# Varying a nanobody against ribosomal protein uL18

The target was bacterial uL18, a protein of the large ribosomal subunit.

Target sequence: MSKKSKLYLRNKKRKRTKSSLKLGTHPRLVVYRSNIHIYAQVIDDNKSITLVAASSNDKKLSSSISKAKGKIEKSKVVGEAIGSELKSNKISQVIFDRNGYKYHGRIKALADSVRDVGIKL

Starting nanobody sequence: EVQLVESGGGVVQPGRSLRLSCAASGFTFSDYIMHWVRQAPGKGLEWIGNILTFGSTYYNPSLKSLVTISRDDSTNTLYLQMNSLRAEDTAIYYCARTDFSGGIKYYWGKGTLVTVSS

Predicted structure:
Amino acid sequence: MSKKSKLYLRNKKRKRTKSSLKLGTHPRLVVYRSNIHIYAQVIDDNKSITLVAASSNDKKLSSSISKAKGKIEKSKVVGEAIGSELKSNKISQVIFDRNGYKYHGRIKALADSVRDVGIKL
Amino acid sequence: EVQLVESGGGVVQPGRSLRLSCAASGFTFSDYIMHWVRQAPGKGLEWIGNILTFGSTYYNPSLKSLVTISRDDSTNTLYLQMNSLRAEDTAIYYCARTDFSGGIKYYWGKGTLVTVSS
């Protein structure tokens, strides 16, 4: 049983590793927003694995979010939070995916906060 | 050398709970994100979730209510608690270490088979 699974995993790893070296050596930071909240996820597209996430709806951020004055500041809180998680887990660079949103306002504020904690994007 | 050895698999009845372990060696376990991934017969890999170096966990939304991931850094052991097991949870369960020093790299364990059968 384990021999077939190991062979399958090794073959899949080899294919994904080659693709990773060419397309995605860094995880993708994707953002999405609603009228009220902003969300960020850091994803390994080759494995469909979420590495870290943060949102203005997170209970652990509720104190900081309640103190933030407006959606721009809430976006900065979320960017700070996900940037800190990335840094703590030794992820120094991500590819920013604005998810079709224009790069300004809330989206830019989130990205700038991630950059400010030391993450290259 | 990095080694990951899963254990705790076996045959269990539907509705039961099962705890899997992953013994890690050859690296500073507390410094790394650890993942659980499974593969059902004839299917692709399905990510279950992870646990970060400071204990935060993230889960596949379809499994979130059924699983809990934990780690014990003093024993270099990763755990997967699965509850209310169903036949569709029959799979080989793997733990994995993520490394980001030159891009995204995964180190995989050998897997442990869980069979959920009446």

Residues are numbered sequentially along each chain, without an antibody numbering scheme. The site on the target comprised a strand from Ser48 to Ala54, a helix running through Ala81 to Asn89, and neighbouring residues such as Pro27, Asp44, Lys60, Lys90 and Ile91.

All structures and binding changes described here came from computation, and none was measured. Each round mutated the parent sequence, meaning the best design so far, and compared the variant with it.

## Round 1: Leucine in place of Ile104

According to the prediction, the variant with leucine in place of Ile104 in CDR3 bound the target worse than the parent sequence. Leucine keeps the size of isoleucine but branches farther from the backbone. Neither design could be placed reliably on the target, so contacts could not explain the loss.

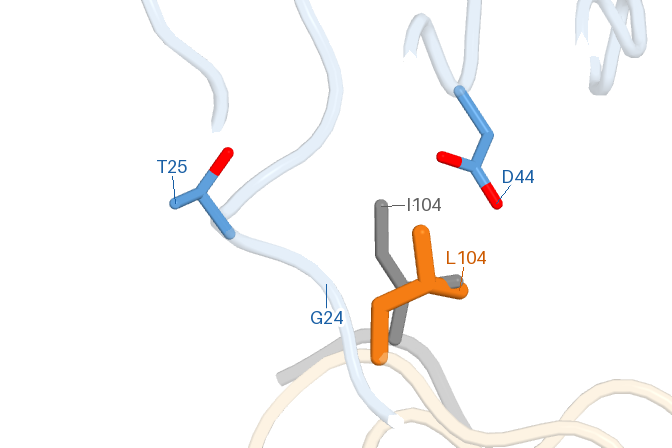
Leucine (orange) in place of Ile104 (gray), with target Gly24, Thr25 and Asp44 (blue) and the old binder laid onto the new pose. Dashes in these pictures mark polar contacts in a single prediction; the text goes by what most predictions agree on, which may be fewer bonds.

## Round 2: Proline in place of Phe54

Proline in place of Phe54 in CDR2 left predicted binding about where it was, and the parent sequence was kept. The phenylalanine had no dependable placement, and the proline only grazed target Glu85. The aromatic ring had probably been contributing little.

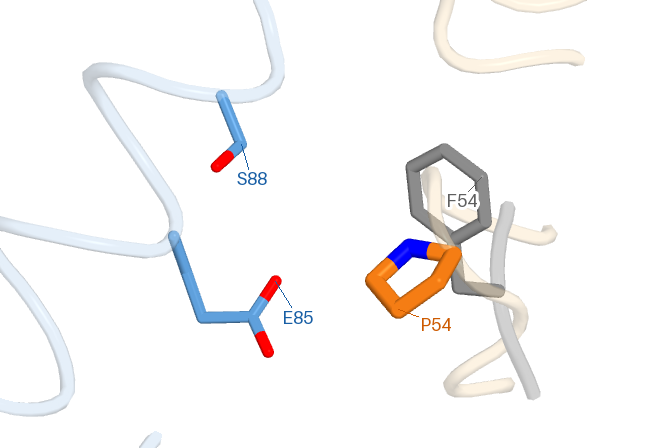
Proline in place of Phe54, with target Glu85 and Ser88.

## Round 3: Phenylalanine in place of Ile104

In the computational screen, phenylalanine in place of Ile104 was predicted to weaken binding. A rigid ring may have been too bulky for this CDR3 position, but the complex was uncertain both before and after the mutation.

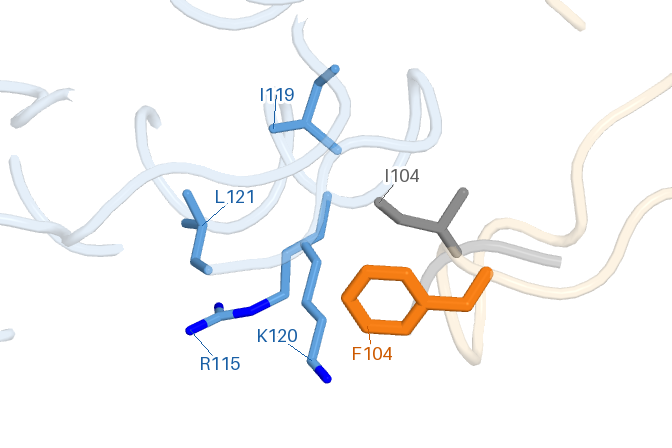
Phenylalanine in place of Ile104, with target Arg115, Ile119, Lys120 and Leu121 and the old binder laid onto the new pose.

## Round 4: Tyrosine in place of Thr53

With tyrosine in place of Thr53, the nanobody was expected to bind more weakly than the parent sequence. This CDR2 mutation kept a hydroxyl group but moved it to the end of a large ring. Neither structure was trustworthy enough to show why that hurt.

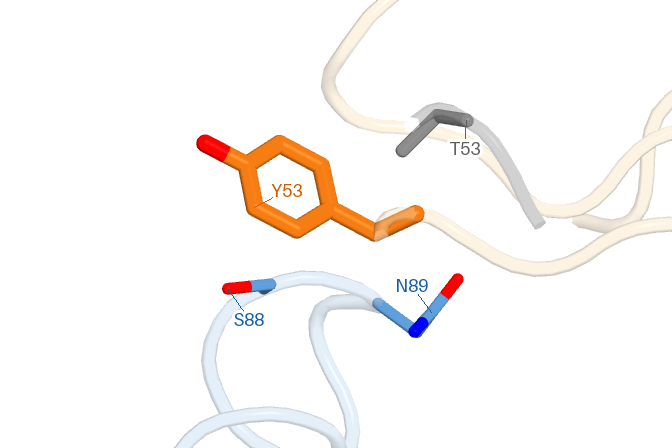
Tyrosine in place of Thr53, with target Ser88 and Asn89.

## Round 5: Glutamate in place of Ile33

The computed effect of glutamate in place of Ile33 was unfavorable for binding. It replaced a hydrophobic CDR1 side chain with a charge, which would be costly to bury. That explanation remained a guess, since neither design settled into a clear orientation.

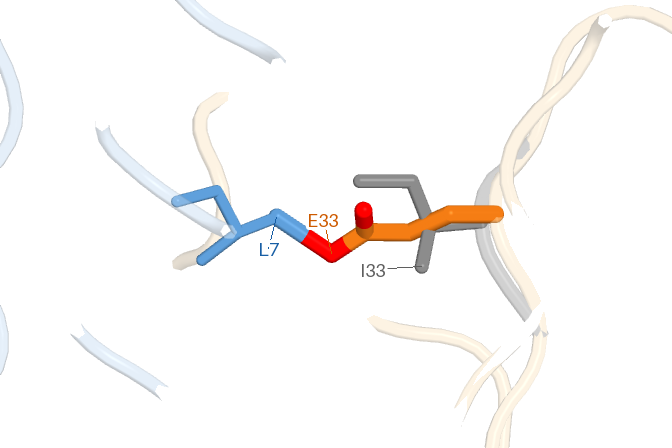
Glutamate in place of Ile33, with target Leu7 and the old binder laid onto the new pose.

## Round 6: Valine in place of Tyr106

When valine was introduced in place of Tyr106, modelled binding declined. This CDR3 position lost reach, an aromatic surface and a hydrogen-bonding group at once. With both complexes uncertain, no particular contact could be blamed.

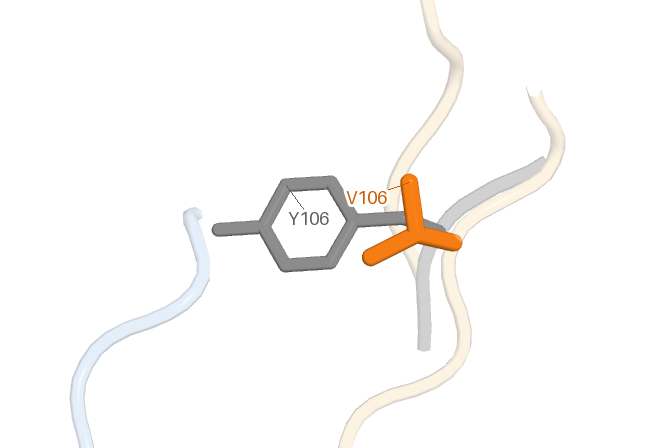
Valine in place of Tyr106, with the old binder laid onto the new pose and no target residue near enough to draw.

## Round 7: Methionine in place of Ile104

The prediction had the variant with methionine in place of Ile104 binding worse than the parent sequence. Again, no reliable contacts were available. Three hydrophobic replacements had now done worse, suggesting that isoleucine's shape mattered as well as its greasiness.

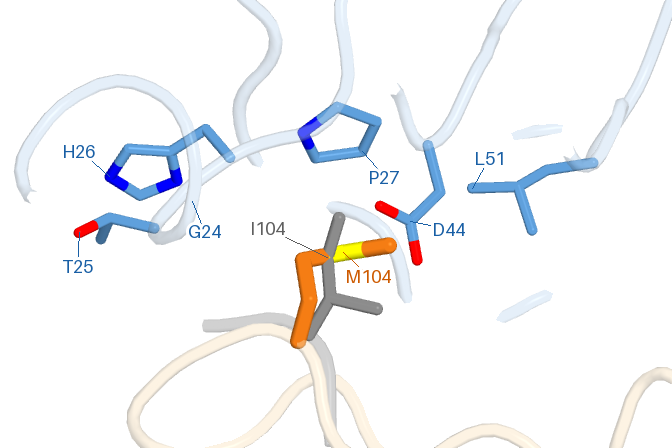
Methionine in place of Ile104, with target residues including Pro27, Asp44 and Leu51.

## Round 8: Arginine in place of Phe54

Arginine in place of Phe54 greatly strengthened predicted binding, and this variant became the parent sequence. The nanobody, previously without a clear placement, now sat against the target helix. Arg54 formed a salt bridge with target Glu85, packed against and hydrogen-bonded to Ser84 and Ser88, and also bonded to the Ser84 backbone.

These target residues lie on one face of the helix and present an acid flanked by hydroxyls. Arginine's positive charge and hydrogen-bond donors likely suited that patch in a way that neither phenylalanine nor proline could.

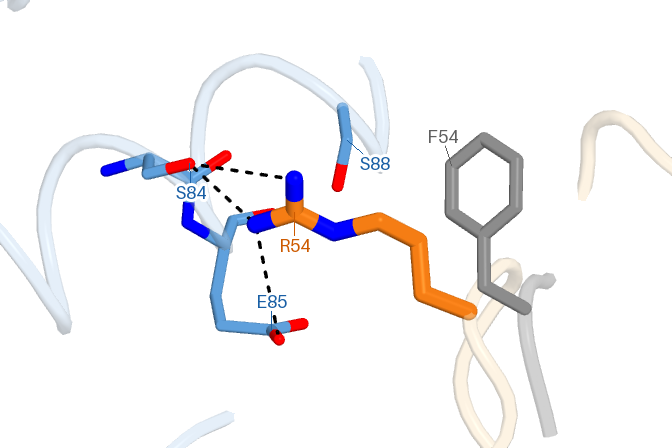
Arginine in place of Phe54, with target Ser84, Glu85 and Ser88.

## Round 9: Tryptophan in place of Leu52

Tryptophan in place of Leu52 in CDR2 was predicted to weaken binding severely. The leucine had rested against target Val52 and Asn89, spanning strand and helix, whereas the variant had no convincing placement. The space there was probably too narrow for an indole ring.

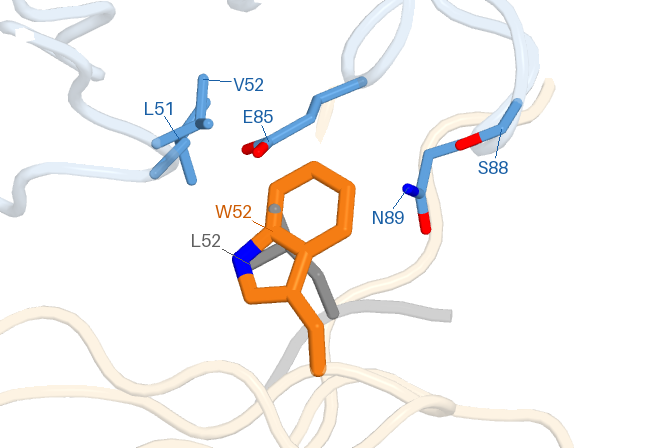
Tryptophan in place of Leu52, with target Leu51, Val52, Glu85, Ser88 and Asn89.

## Round 10: Valine in place of Ile33

The variant with valine in place of Ile33 was expected to bind far more weakly than the parent sequence. Ile33 had packed against target Asn89, and shortening it by a single carbon left the whole complex uncertain. Together with the glutamate result, this suggested a need for a nonpolar side chain of sufficient reach, although that contact hardly explained so large a loss.

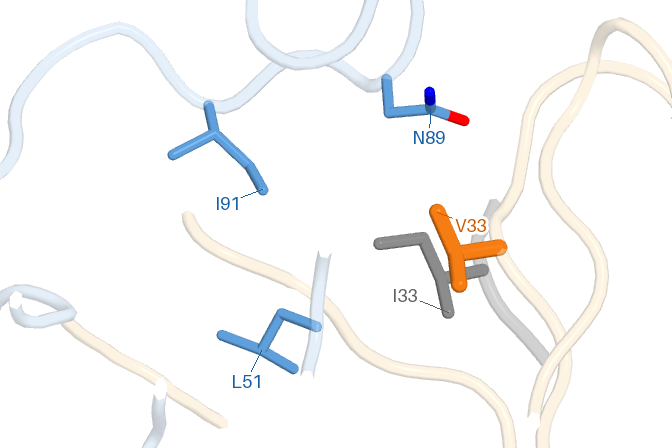
Valine in place of Ile33, with target Leu51, Asn89 and Ile91.

## Round 11: Mutations at Asp31, Arg54 and Phe100

Serine in place of Asp31, phenylalanine in place of Arg54 and tyrosine in place of Phe100 were together computed to be highly unfavorable for binding. In the parent sequence, Asp31 in CDR1 had formed a salt bridge with target Lys90, Arg54 had held the helix, and Phe100 in CDR3 had nestled against target Pro27, Leu51 and Ile91. The variant could not be positioned reliably.

Undoing round 8 could have been enough to cause the loss. Removing the aspartate's charge and bringing a hydroxyl to a hydrophobic patch may also have hurt, but their effects were not separated.

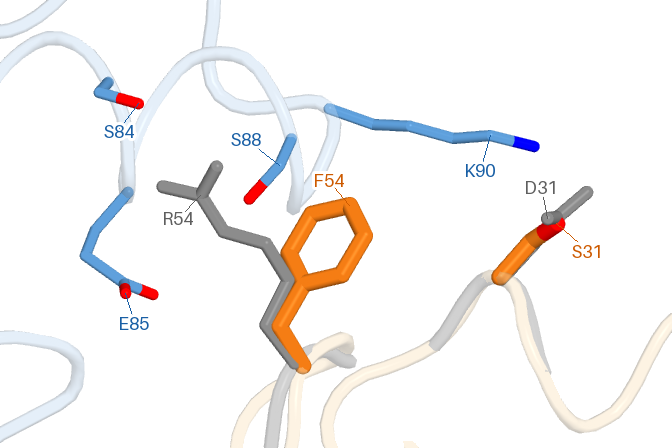
Phenylalanine in place of Arg54 and serine in place of Asp31, with target Ser84, Glu85, Ser88 and Lys90 and the variant laid onto the earlier pose.

## Round 12: Tryptophan in place of Tyr32

When tryptophan was put in place of Tyr32 in CDR1, predicted binding held about steady, and the mutation was not carried forward. The tyrosine had only brushed target Lys90, while the tryptophan packed against it. Extra contact with a flexible lysine apparently added little.

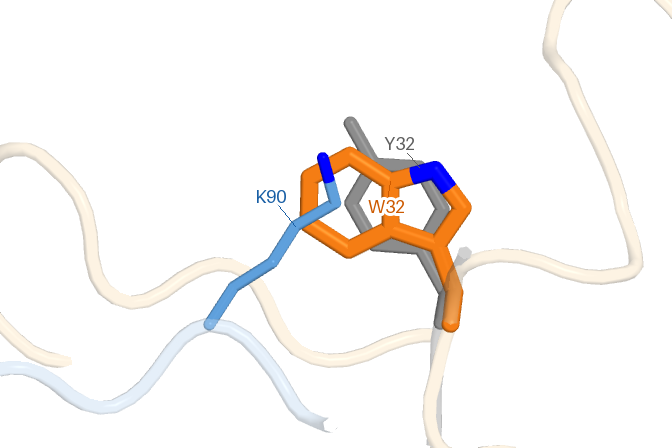
Tryptophan in place of Tyr32, with target Lys90.

## Round 13: Aspartate in place of Tyr32

According to the prediction, aspartate in place of Tyr32 made the nanobody bind far worse. Although an acid might have paired with target Lys90, the variant had no well-defined binding position. The tyrosine's slight contact did not explain this. Since tryptophan was tolerated, an aromatic ring here may have supported the binder's own loops.

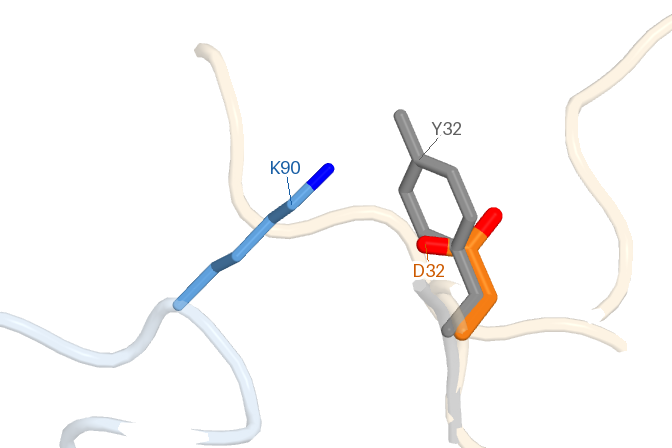
Aspartate in place of Tyr32, with target Lys90.

## Round 14: Valine in place of Thr98

Valine in place of Thr98 in CDR3 weakened modelled binding. The threonine had made no lasting contact with the target. Valine gained packing against target Leu51, while the binder's Arg54 lost its hydrogen bond to the backbone of target Ser84. The new contact may have shifted the nanobody, or the threonine hydroxyl may have helped shape CDR3.

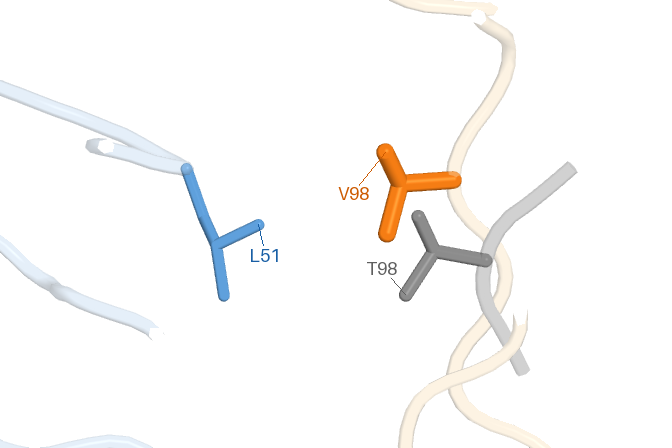
Valine in place of Thr98, with target Leu51.

## Round 15: Asparagine in place of Tyr58

Asparagine in place of Tyr58 in CDR2 was predicted to strengthen binding, and it joined Arg54 in the parent sequence. The tyrosine had lain against target Val52 and Ala53 and hydrogen-bonded to the Ala53 backbone. The asparagine instead touched target Thr50, and Arg54 again lost its bond to the target Ser84 backbone.

These contacts did not explain the gain, though a smaller residue may have sat more easily along the strand. The result also suggested that the lost backbone bond was not the whole story in round 14.

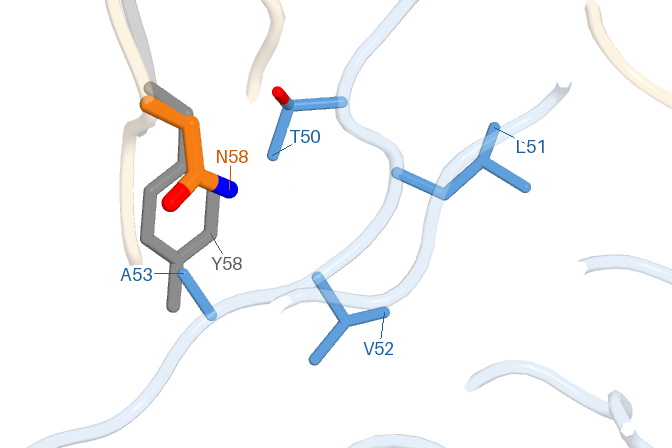
Asparagine in place of Tyr58, with target Thr50, Leu51, Val52 and Ala53.

## Round 16: Phenylalanine in place of Arg54

With phenylalanine in place of Arg54, binding was expected to be far weaker than for the parent sequence. The salt bridge to target Glu85 and the hydrogen bonds to Ser84 and Ser88 gave way to a glancing contact with Ser88. The binder's Thr53 also lost its bond to the target Ser88 backbone. This single mutation reinforced the inference that the patch favored a positively charged hydrogen-bond donor.

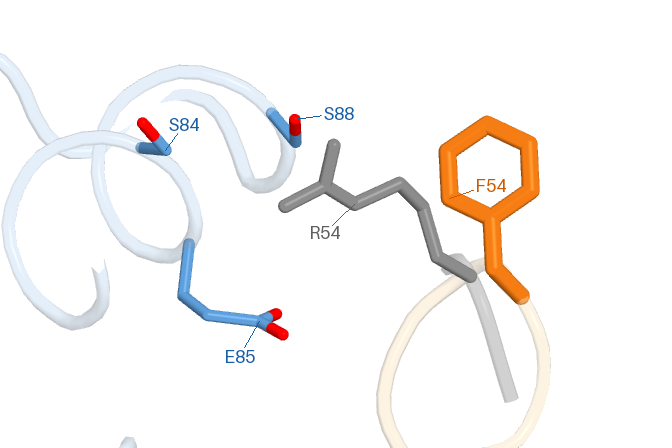
Phenylalanine in place of Arg54, with target Ser84, Glu85 and Ser88.

## Round 17: Mutations at Phe29, Thr53 and Ser56

Isoleucine in place of Phe29, valine in place of Thr53 and tryptophan in place of Ser56 were together computed to be favorable for binding, and all three were kept. Position 29 in CDR1 had no persistent target contact before or after. In CDR2, Val53 retained threonine's packing and backbone hydrogen bond with target Asn89 but gave up the side-chain bonds to Asn89 and the Ser88 backbone. Ser56 had hydrogen-bonded to target Lys60, whereas Trp56 spread across target Ala54, Lys60, Ala81 and Glu85.

Elsewhere, the binder's His35 gained contact with target Ile49, and Asn58 moved from target Thr50 to Val52 and bonded to the Ala53 backbone. Asp31 lost its salt bridge to target Lys90, and Leu52 lost contact with target Asn89. The broad indole ring plausibly filled room left by the target's small alanines, but no one mutation could be given the credit.

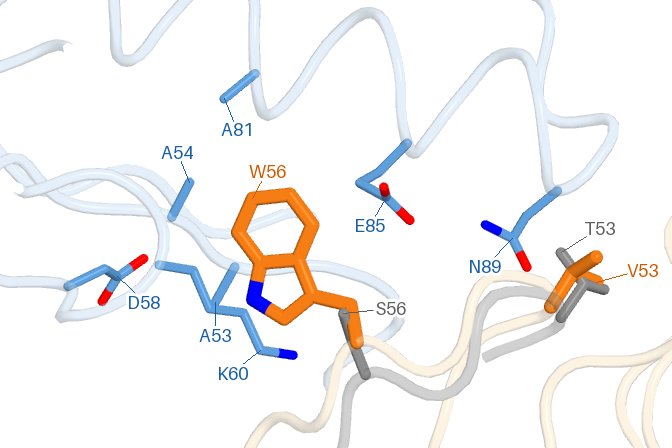
Tryptophan in place of Ser56 and valine in place of Thr53, with target residues including Ala54, Lys60, Ala81, Glu85 and Asn89.

## The resulting design

The best design of the series came from round 17 and carried Ile29, Val53, Arg54, Trp56 and Asn58. It was predicted to bind far better than the start, and its interface was modelled with confidence.

Final sequence: EVQLVESGGGVVQPGRSLRLSCAASGFTISDYIMHWVRQAPGKGLEWIGNILVRGWTNYNPSLKSLVTISRDDSTNTLYLQMNSLRAEDTAIYYCARTDFSGGIKYYWGKGTLVTVSS

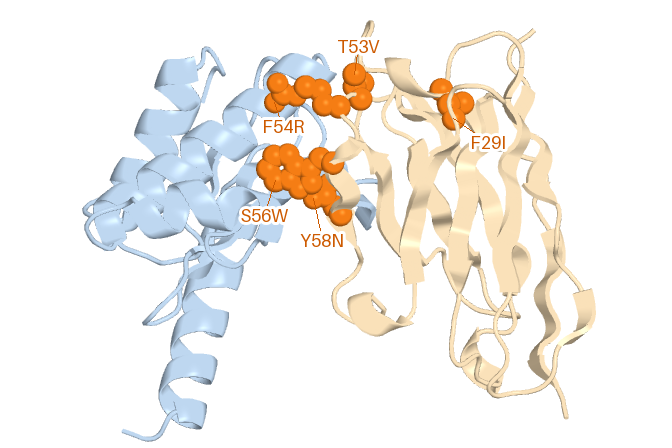
The whole final complex, with the target pale blue, the binder pale orange and the side chains that differ from the start as orange spheres.

## What the predictions favor

The predictions favor a binder whose CDR2 spans the target's helix and strand. The clearest preference is for arginine at position 54, facing target Ser84, Glu85 and Ser88. Nearby, they favor leucine over tryptophan at 52 and asparagine over tyrosine at 58, with the binder's Asn50 and Asn58 hydrogen-bonding to the strand's backbone. A broad aromatic at 56 is supported only in combination with Val53 and Ile29.

Much of the remaining interface is packing. The binder's Ile33 meets target Asn89, His35 and framework Trp47 meet target Ile49, and Phe100 meets target Leu51 and Ile91. Ile104 rests on target Pro27 and Asp44, while Tyr106 hydrogen-bonds to that aspartate and packs on target Lys47 and Ile49. Isoleucine at 104 and tyrosine at 106 beat every replacement tried, though those comparisons rested on uncertain structures.

The predictions argue against bulky rings at 52 or 53, a shorter or acidic residue at 33, aspartate for the aromatic at 32, and valine for threonine at 98. Added contact alone did not reliably help, and the favored side chains appear to be those that match the local charge and the available space.